Substitutions in a minibinder designed against a Paraglaciecola DUF6166 domain-containing protein

A glutamate in a loop between two strands marked the binding site on the target, a DUF6166 domain-containing protein from Paraglaciecola. Beside it lay a hydrophobic patch bordered by basic side chains. All structures and binding effects described here were computed estimates and would need experimental confirmation.

Target sequence: MKILLRKVEGANVALVKQDELSIPEILPTRYDLFQYRGGFSWGYKGSGVKNLGYAIAARMLEDEADISVTAMNLVENILSNLDGEREHTLSHATLKDAILQA

Starting binder, 90 residues: GEEEEEEEEIEKILLMIAVVMVLFGMLEAETDPERFRKRVKRLRRVIRKSPPKYRAEYKKDLREMIKELREKHGFEPSEEEEEEEEEEEQ

In the starting model, binder helix 1 lay across target Val8, Val13, Leu15 and Ile26 and formed salt bridges with target Arg6, Lys17 and Arg37. Helix 2 met the loop bearing target Glu9. Each variant was made from the running best and compared with it.

(1) Once p.Val22Thr was adopted, the binder was predicted to bind more tightly. In helix 1, both valine and threonine only grazed target Asn12, Val13 and Gly39, so the contacts did not explain the gain. A hydroxyl may have suited these partly polar surroundings better than a methyl group. The variant became the running best.

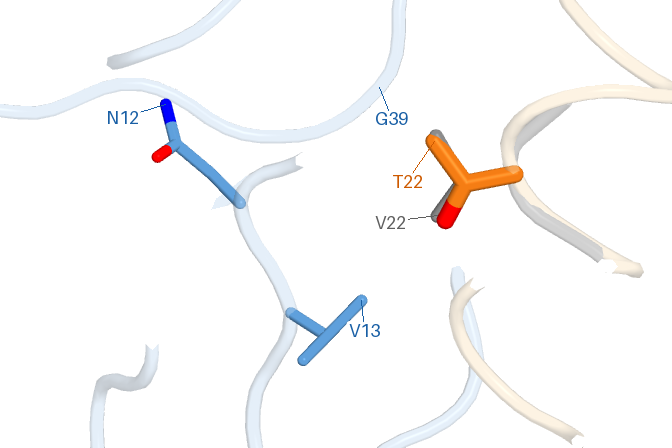
Binder p.Val22Thr near target Asn12, Val13 and Gly39, with the old side chain in gray, the new one in orange and target residues in blue. Dashes in these pictures mark polar contacts in a single prediction; some don't hold up in repeat predictions, and the text doesn't count them.

(2) Together, p.Glu11Lys and p.Arg42Val pushed predicted binding sharply downward, leaving no reliable bound arrangement. Binder Glu11 had rested on target Leu15, while Arg42, in helix 2, had hydrogen-bonded to the backbone of target Glu9 and Gly10. Valine could not supply those bonds, and lysine may have been repelled by target Arg6, but the two effects were not separated.

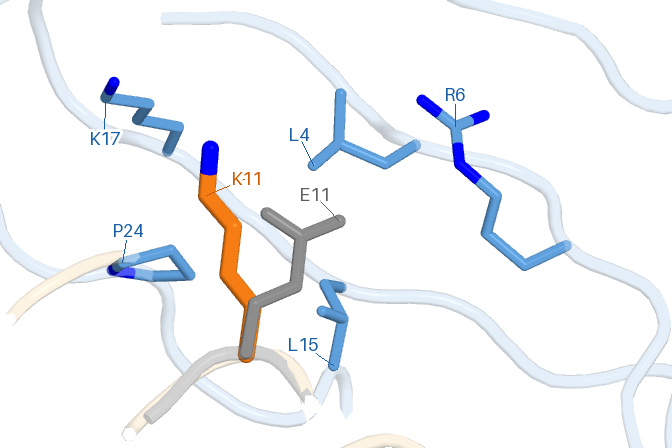
Binder p.Glu11Lys, laid onto the earlier design's pose, near target Arg6, Leu15 and Lys17.

(3) Carrying p.Ile17Val and p.Met21Tyr, the modelled complex appeared less stable than the running best. Both helix 1 positions faced target Ile26, with residue 17 against it and residue 21 just within reach, before and after. These unchanged contacts identified neither the cause nor the substitution responsible.

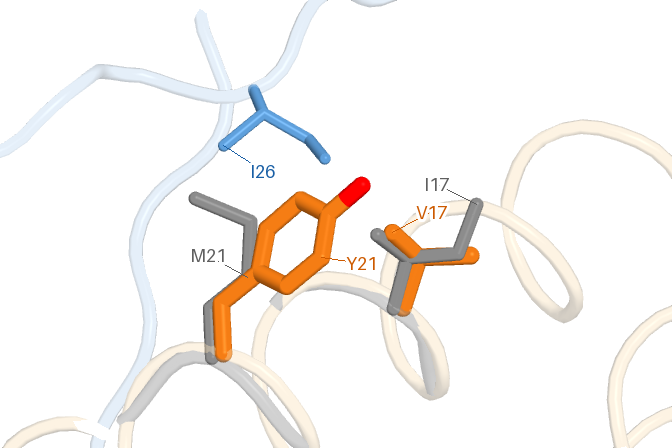
Binder p.Ile17Val and p.Met21Tyr beside target Ile26.

(4) With p.Val46Tyr, the binder was expected to bind far more loosely. In helix 2, valine had sat against target Glu9, whereas the tyrosine variant could not be placed with confidence. The ring probably needed more room than the target loop allowed.

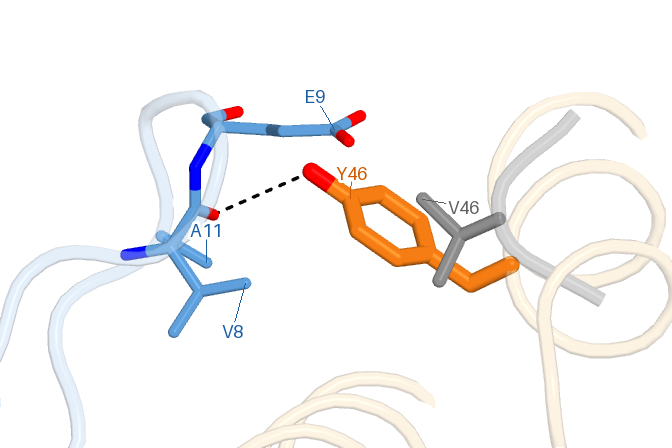
Binder p.Val46Tyr near target Val8, Glu9 and Ala11.

(5) On its own, p.Arg42Leu pushed computed binding downward. Leucine only brushed target Glu9 and lacked arginine's hydrogen bonds to the Glu9 and Gly10 backbone. Binder Met16 also lost contact with Glu9. The loop's backbone oxygens apparently favored a hydrogen-bond donor at this position.

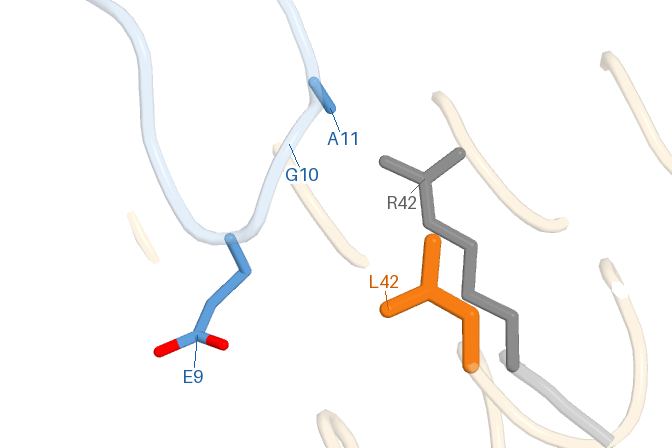
Binder p.Arg42Leu near target Glu9, Gly10 and Ala11.

(6) Carrying p.Ala18Arg, the predicted complex appeared much less stable than the running best, and no dependable binding mode emerged. Binder Ala18 had nestled against target Val13 and Ile26. A long, charged side chain was presumably too large and too polar for this hydrophobic spot.

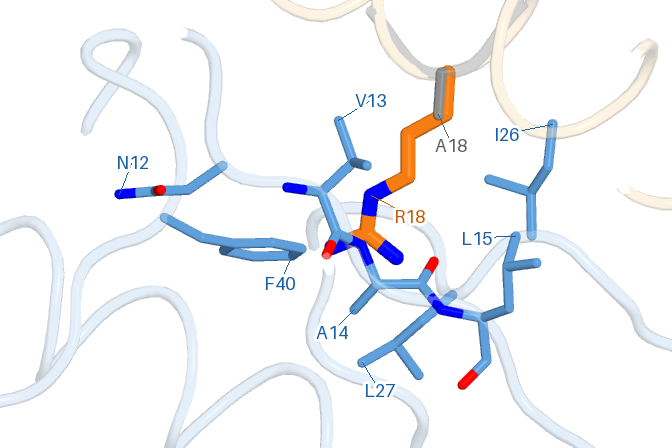
Binder p.Ala18Arg, laid onto the earlier design's pose, near target Val13, Leu15 and Ile26.

(7) Once p.Leu14Phe and p.Gly25Met were introduced, the binder was predicted to bind far more loosely, and its placement became uncertain. In helix 1, Leu14 had lain against target Pro24 and Ile26, and Gly25 had skimmed target Arg37. Both substitutions added bulk, so either could have crowded the helix off the surface.

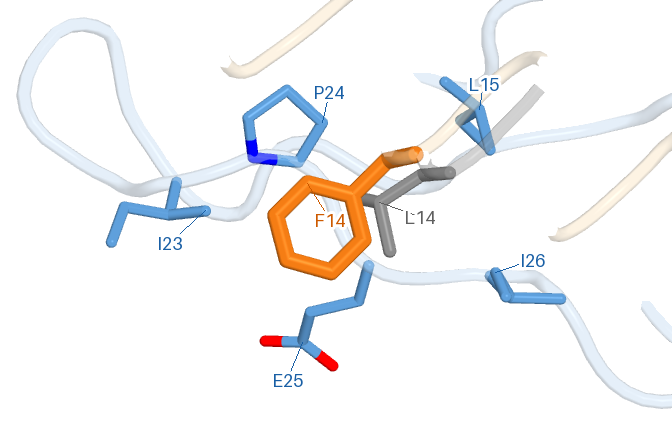
Binder p.Leu14Phe near target Leu15, Pro24 and Ile26.

(8) The pair p.Ile10Asp and p.Glu11Asp drove predicted binding steeply downward, with no trustworthy model of the complex. Binder Ile10 had lightly touched target Ile23, and Glu11 had leaned on target Leu15. Short, charged aspartates offer little nonpolar surface and are poor helix formers, which may have mattered at either position.

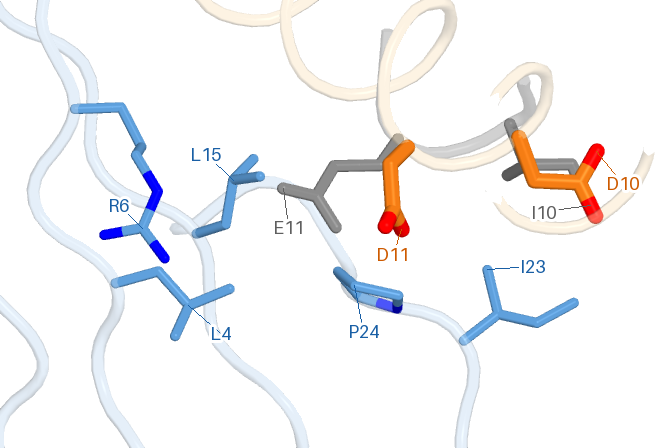
Binder p.Ile10Asp and p.Glu11Asp near target Arg6, Leu15 and Ile23.

(9) Carrying p.Met26Arg and p.Arg42Lys, the modelled complex appeared more stable than the running best. Like methionine, binder Arg26 lay against target Gly38 and shared a main-chain hydrogen bond with target Arg37, but it added hydrogen bonds to the backbone of target Gly10 and Gly38. Lys42 kept the bond to the target Glu9 backbone and lost that to Gly10. Binder Thr22 and Glu28 gained close contact with target Ala11 and Arg37, respectively. Bridging two target loops plausibly helped, although neither substitution was isolated. Both were carried forward.

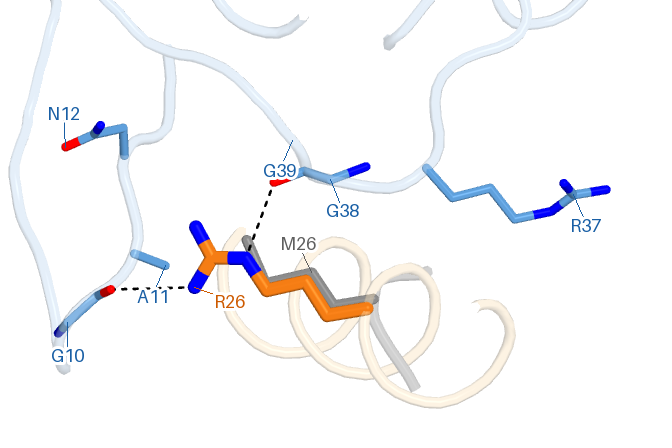
Binder p.Met26Arg near target Gly10, Arg37 and Gly38.

(10) With p.Glu7Leu and p.Ile17Phe, the binder was expected to bind much more loosely. In helix 1, residue 7 traded a salt bridge with target Lys17 and contact with Pro24 for contacts with target Leu21 and Ile23. Phe17 still met target Ile26, but binder Ala18 no longer did. The lost charge pair, displacement by the ring, or both could have been responsible.

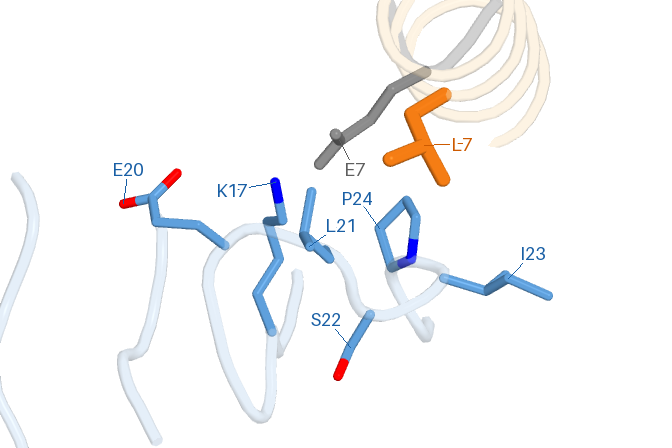
Binder p.Glu7Leu near target Lys17, Leu21, Ile23 and Pro24.

(11) Basically, p.His73Lys left predicted binding where it was. Neither side chain, located in helix 3, made lasting contact with the target, consistent with a position outside the interface. The running best was retained.

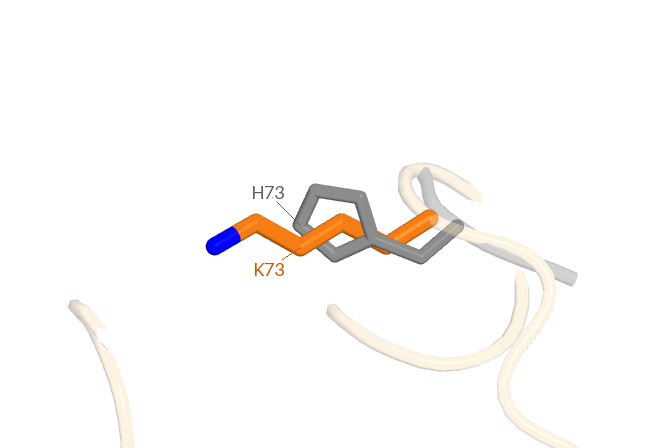
Binder p.His73Lys, with no target residue close enough to be drawn.

(12) Carrying p.Glu11Thr, the computed complex appeared about as stable as the running best. Glutamate's contact with target Leu15 gave way to glancing contacts with target Leu15 and Pro24. Its negative charge thus seemed dispensable, but the substitution was not kept.

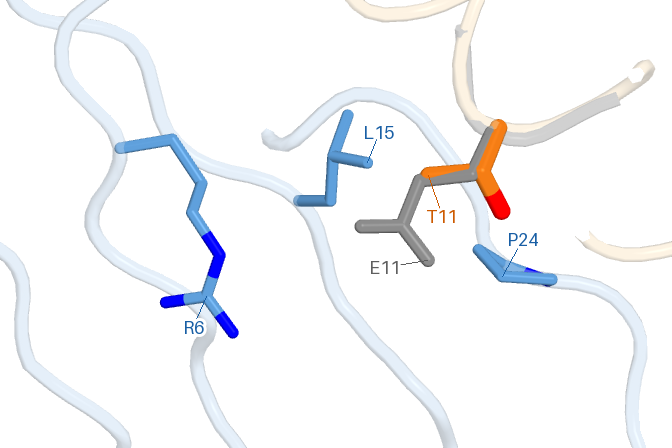
Binder p.Glu11Thr near target Arg6, Leu15 and Pro24.

(13) Once p.Val46Asn was introduced, the binder was predicted to bind more loosely. Asparagine still lay against target Glu9, although binder Glu28 lost its close fit against target Arg37. Taken with the tyrosine variant, this suggested that a compact, nonpolar side chain best suited the aliphatic stem of Glu9.

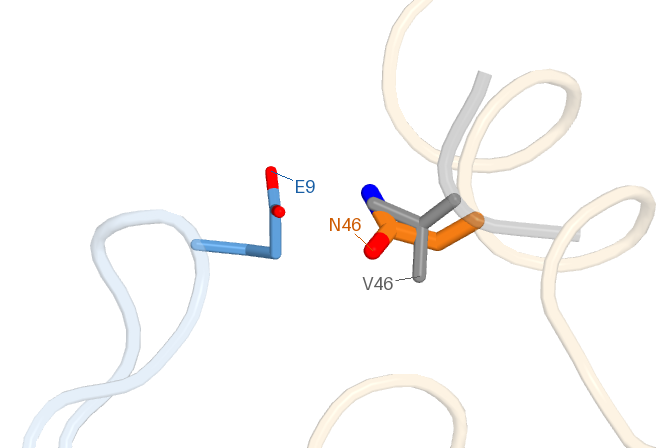
Binder p.Val46Asn beside target Glu9.

(14) In the models, p.Glu11Tyr pushed binding neither up nor down appreciably. Tyrosine preserved the contact with target Leu15 and hydrogen-bonded to target Arg6, while binder Glu7 lost its salt bridge with target Lys17 and its contact with Pro24. Gains and losses may have cancelled, and Glu11 was retained.

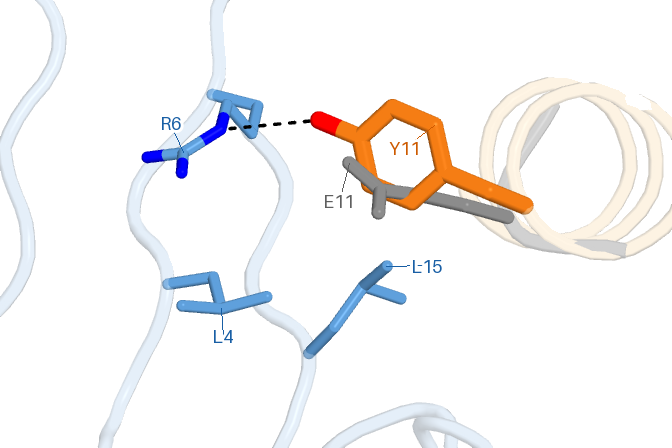
Binder p.Glu11Tyr near target Leu4, Arg6 and Leu15.

(15) Carrying p.Arg26Lys and p.Lys49Asn, the predicted complex appeared less stable than the running best. Binder Lys26 kept the main-chain bond with target Arg37 and stayed against Gly38, but lacked arginine's bonds to the Gly10 and Gly38 backbone. In helix 2, Asn49 gave up the salt bridge with target Glu9, and binder Thr22 also parted from target Ala11. Either substitution could have accounted for the decline.

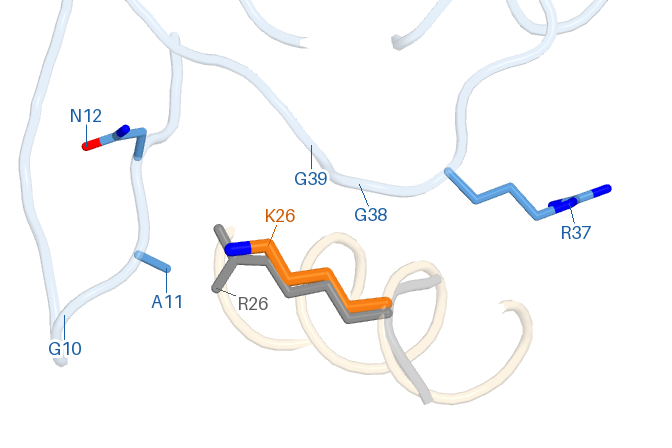
Binder p.Arg26Lys near target Gly10, Arg37 and Gly38.

(16) With p.Leu15Phe, the binder was expected to bind far more loosely. The ring kept leucine's contacts with target Arg6, Val8 and Leu15 and also reached target Val13, while binder Glu11 gained contact with target Pro24. These additions did not explain the loss. The rigid ring may have fitted poorly between helix 1 and the target strands.

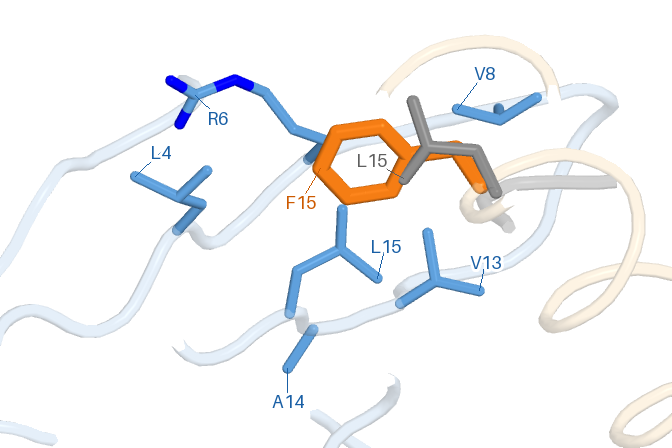
Binder p.Leu15Phe near target Arg6, Val8, Val13 and Leu15.

(17) The substitution p.Val19Ala pushed predicted binding upward. Valine had touched target Val8 and Ala11, whereas alanine touched only Val8. The smaller side chain may have relieved crowding, and alanine also favors a helix more than valine does. This variant became the running best.

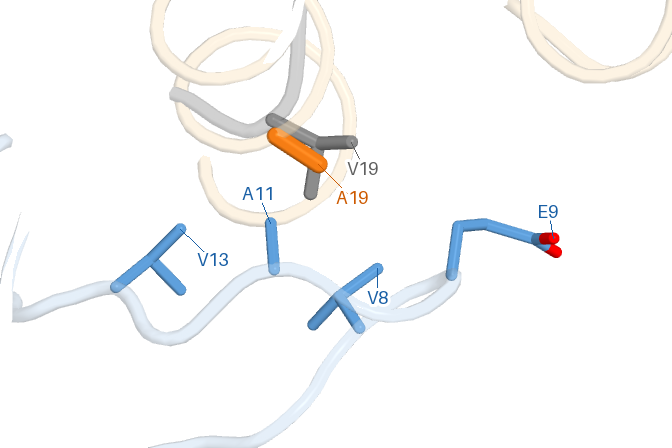
Binder p.Val19Ala near target Val8, Ala11 and Val13.

(18) Carrying p.Arg26Glu, the modelled complex appeared less stable than the running best. Glutamate remained against target Gly38, but the hydrogen bonds to the backbone of target Gly10, Arg37 and Gly38 disappeared. A new contact between binder Leu23 and target Ala11 did not compensate. In line with the methionine and lysine designs, these backbone oxygens seemed best served by arginine's multiple donors.

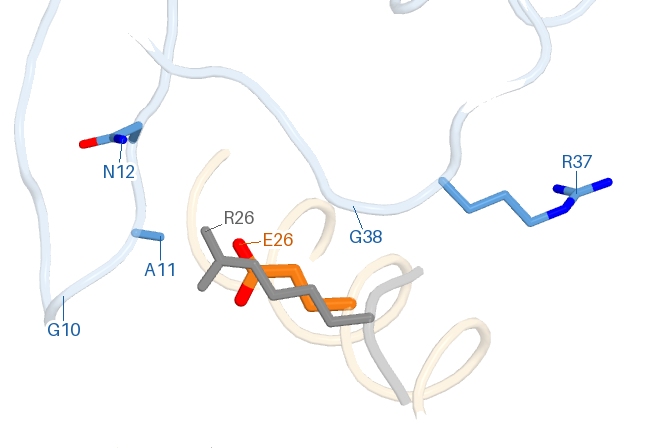
Binder p.Arg26Glu near target Gly10, Arg37 and Gly38.

(19) Once p.Met21Glu was introduced, the binder was predicted to bind much as before. Methionine had only grazed target Ile26, and glutamate made no persistent target contact, suggesting that this peripheral position contributed little. The substitution was not kept.

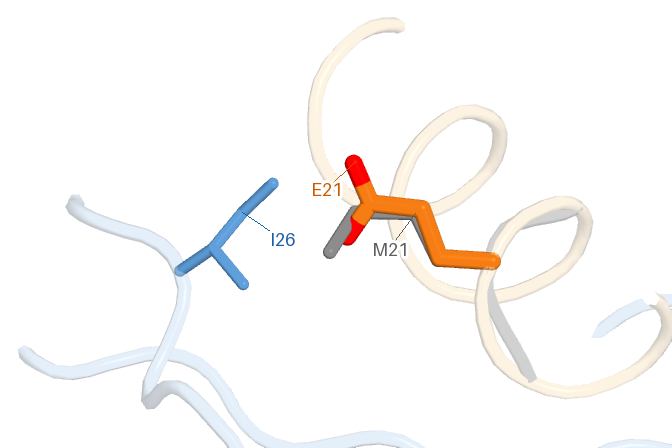
Binder p.Met21Glu near target Ile26.

The best design overall was variant 17, which combined p.Val19Ala, p.Val22Thr, p.Met26Arg and p.Arg42Lys. It was predicted to bind far better than the starting design, through a confidently modelled interface.

Final binder: GEEEEEEEEIEKILLMIAAVMTLFGRLEAETDPERFRKRVKKLRRVIRKSPPKYRAEYKKDLREMIKELREKHGFEPSEEEEEEEEEEEQ

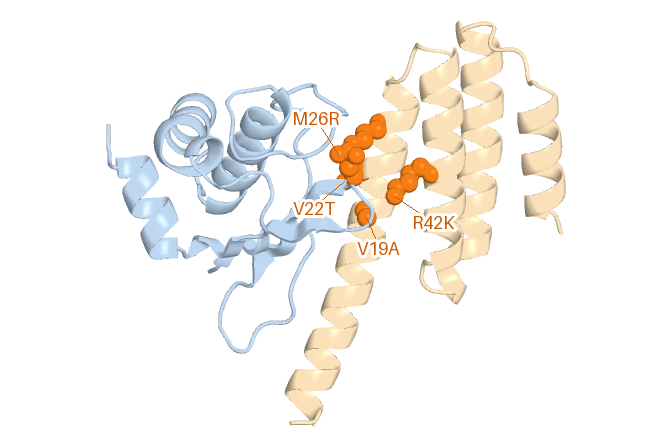
The final complex, with the target in pale blue, the binder in pale orange and side chains that differ from the start as orange spheres.

On this target, the predictions favored a close-fitting helix with modest hydrophobic side chains. Binder Leu14, Leu15, Ile17, Ala18 and Ala19 covered target Val8, Val13, Leu15, Pro24 and Ile26, with the small, polar Thr22 alongside. Around this patch, they favored hydrogen-bond donors for the target's loop backbone: arginine at binder position 26 for Gly10 and Gly38, and lysine or arginine at 42 for Glu9. A compact, nonpolar residue at 46 suited the Glu9 side chain. Salt bridges from binder Glu7, Glu28 and Lys49 to target Lys17, Arg37 and Glu9, respectively, completed the interface, although none was tested in isolation.

The models argued against bulk at binder positions 15, 18 and 46, asparagine at 46, leucine at 42 and glutamate at 26. Aromatic residues at 14 and 17 were also suspect, but were tried only in pairs. Positions 11, 21 and 73 tolerated the single substitutions tested, with no predicted gain. Overall, the predictions favored a snug fit and well-placed backbone hydrogen bonds over added bulk.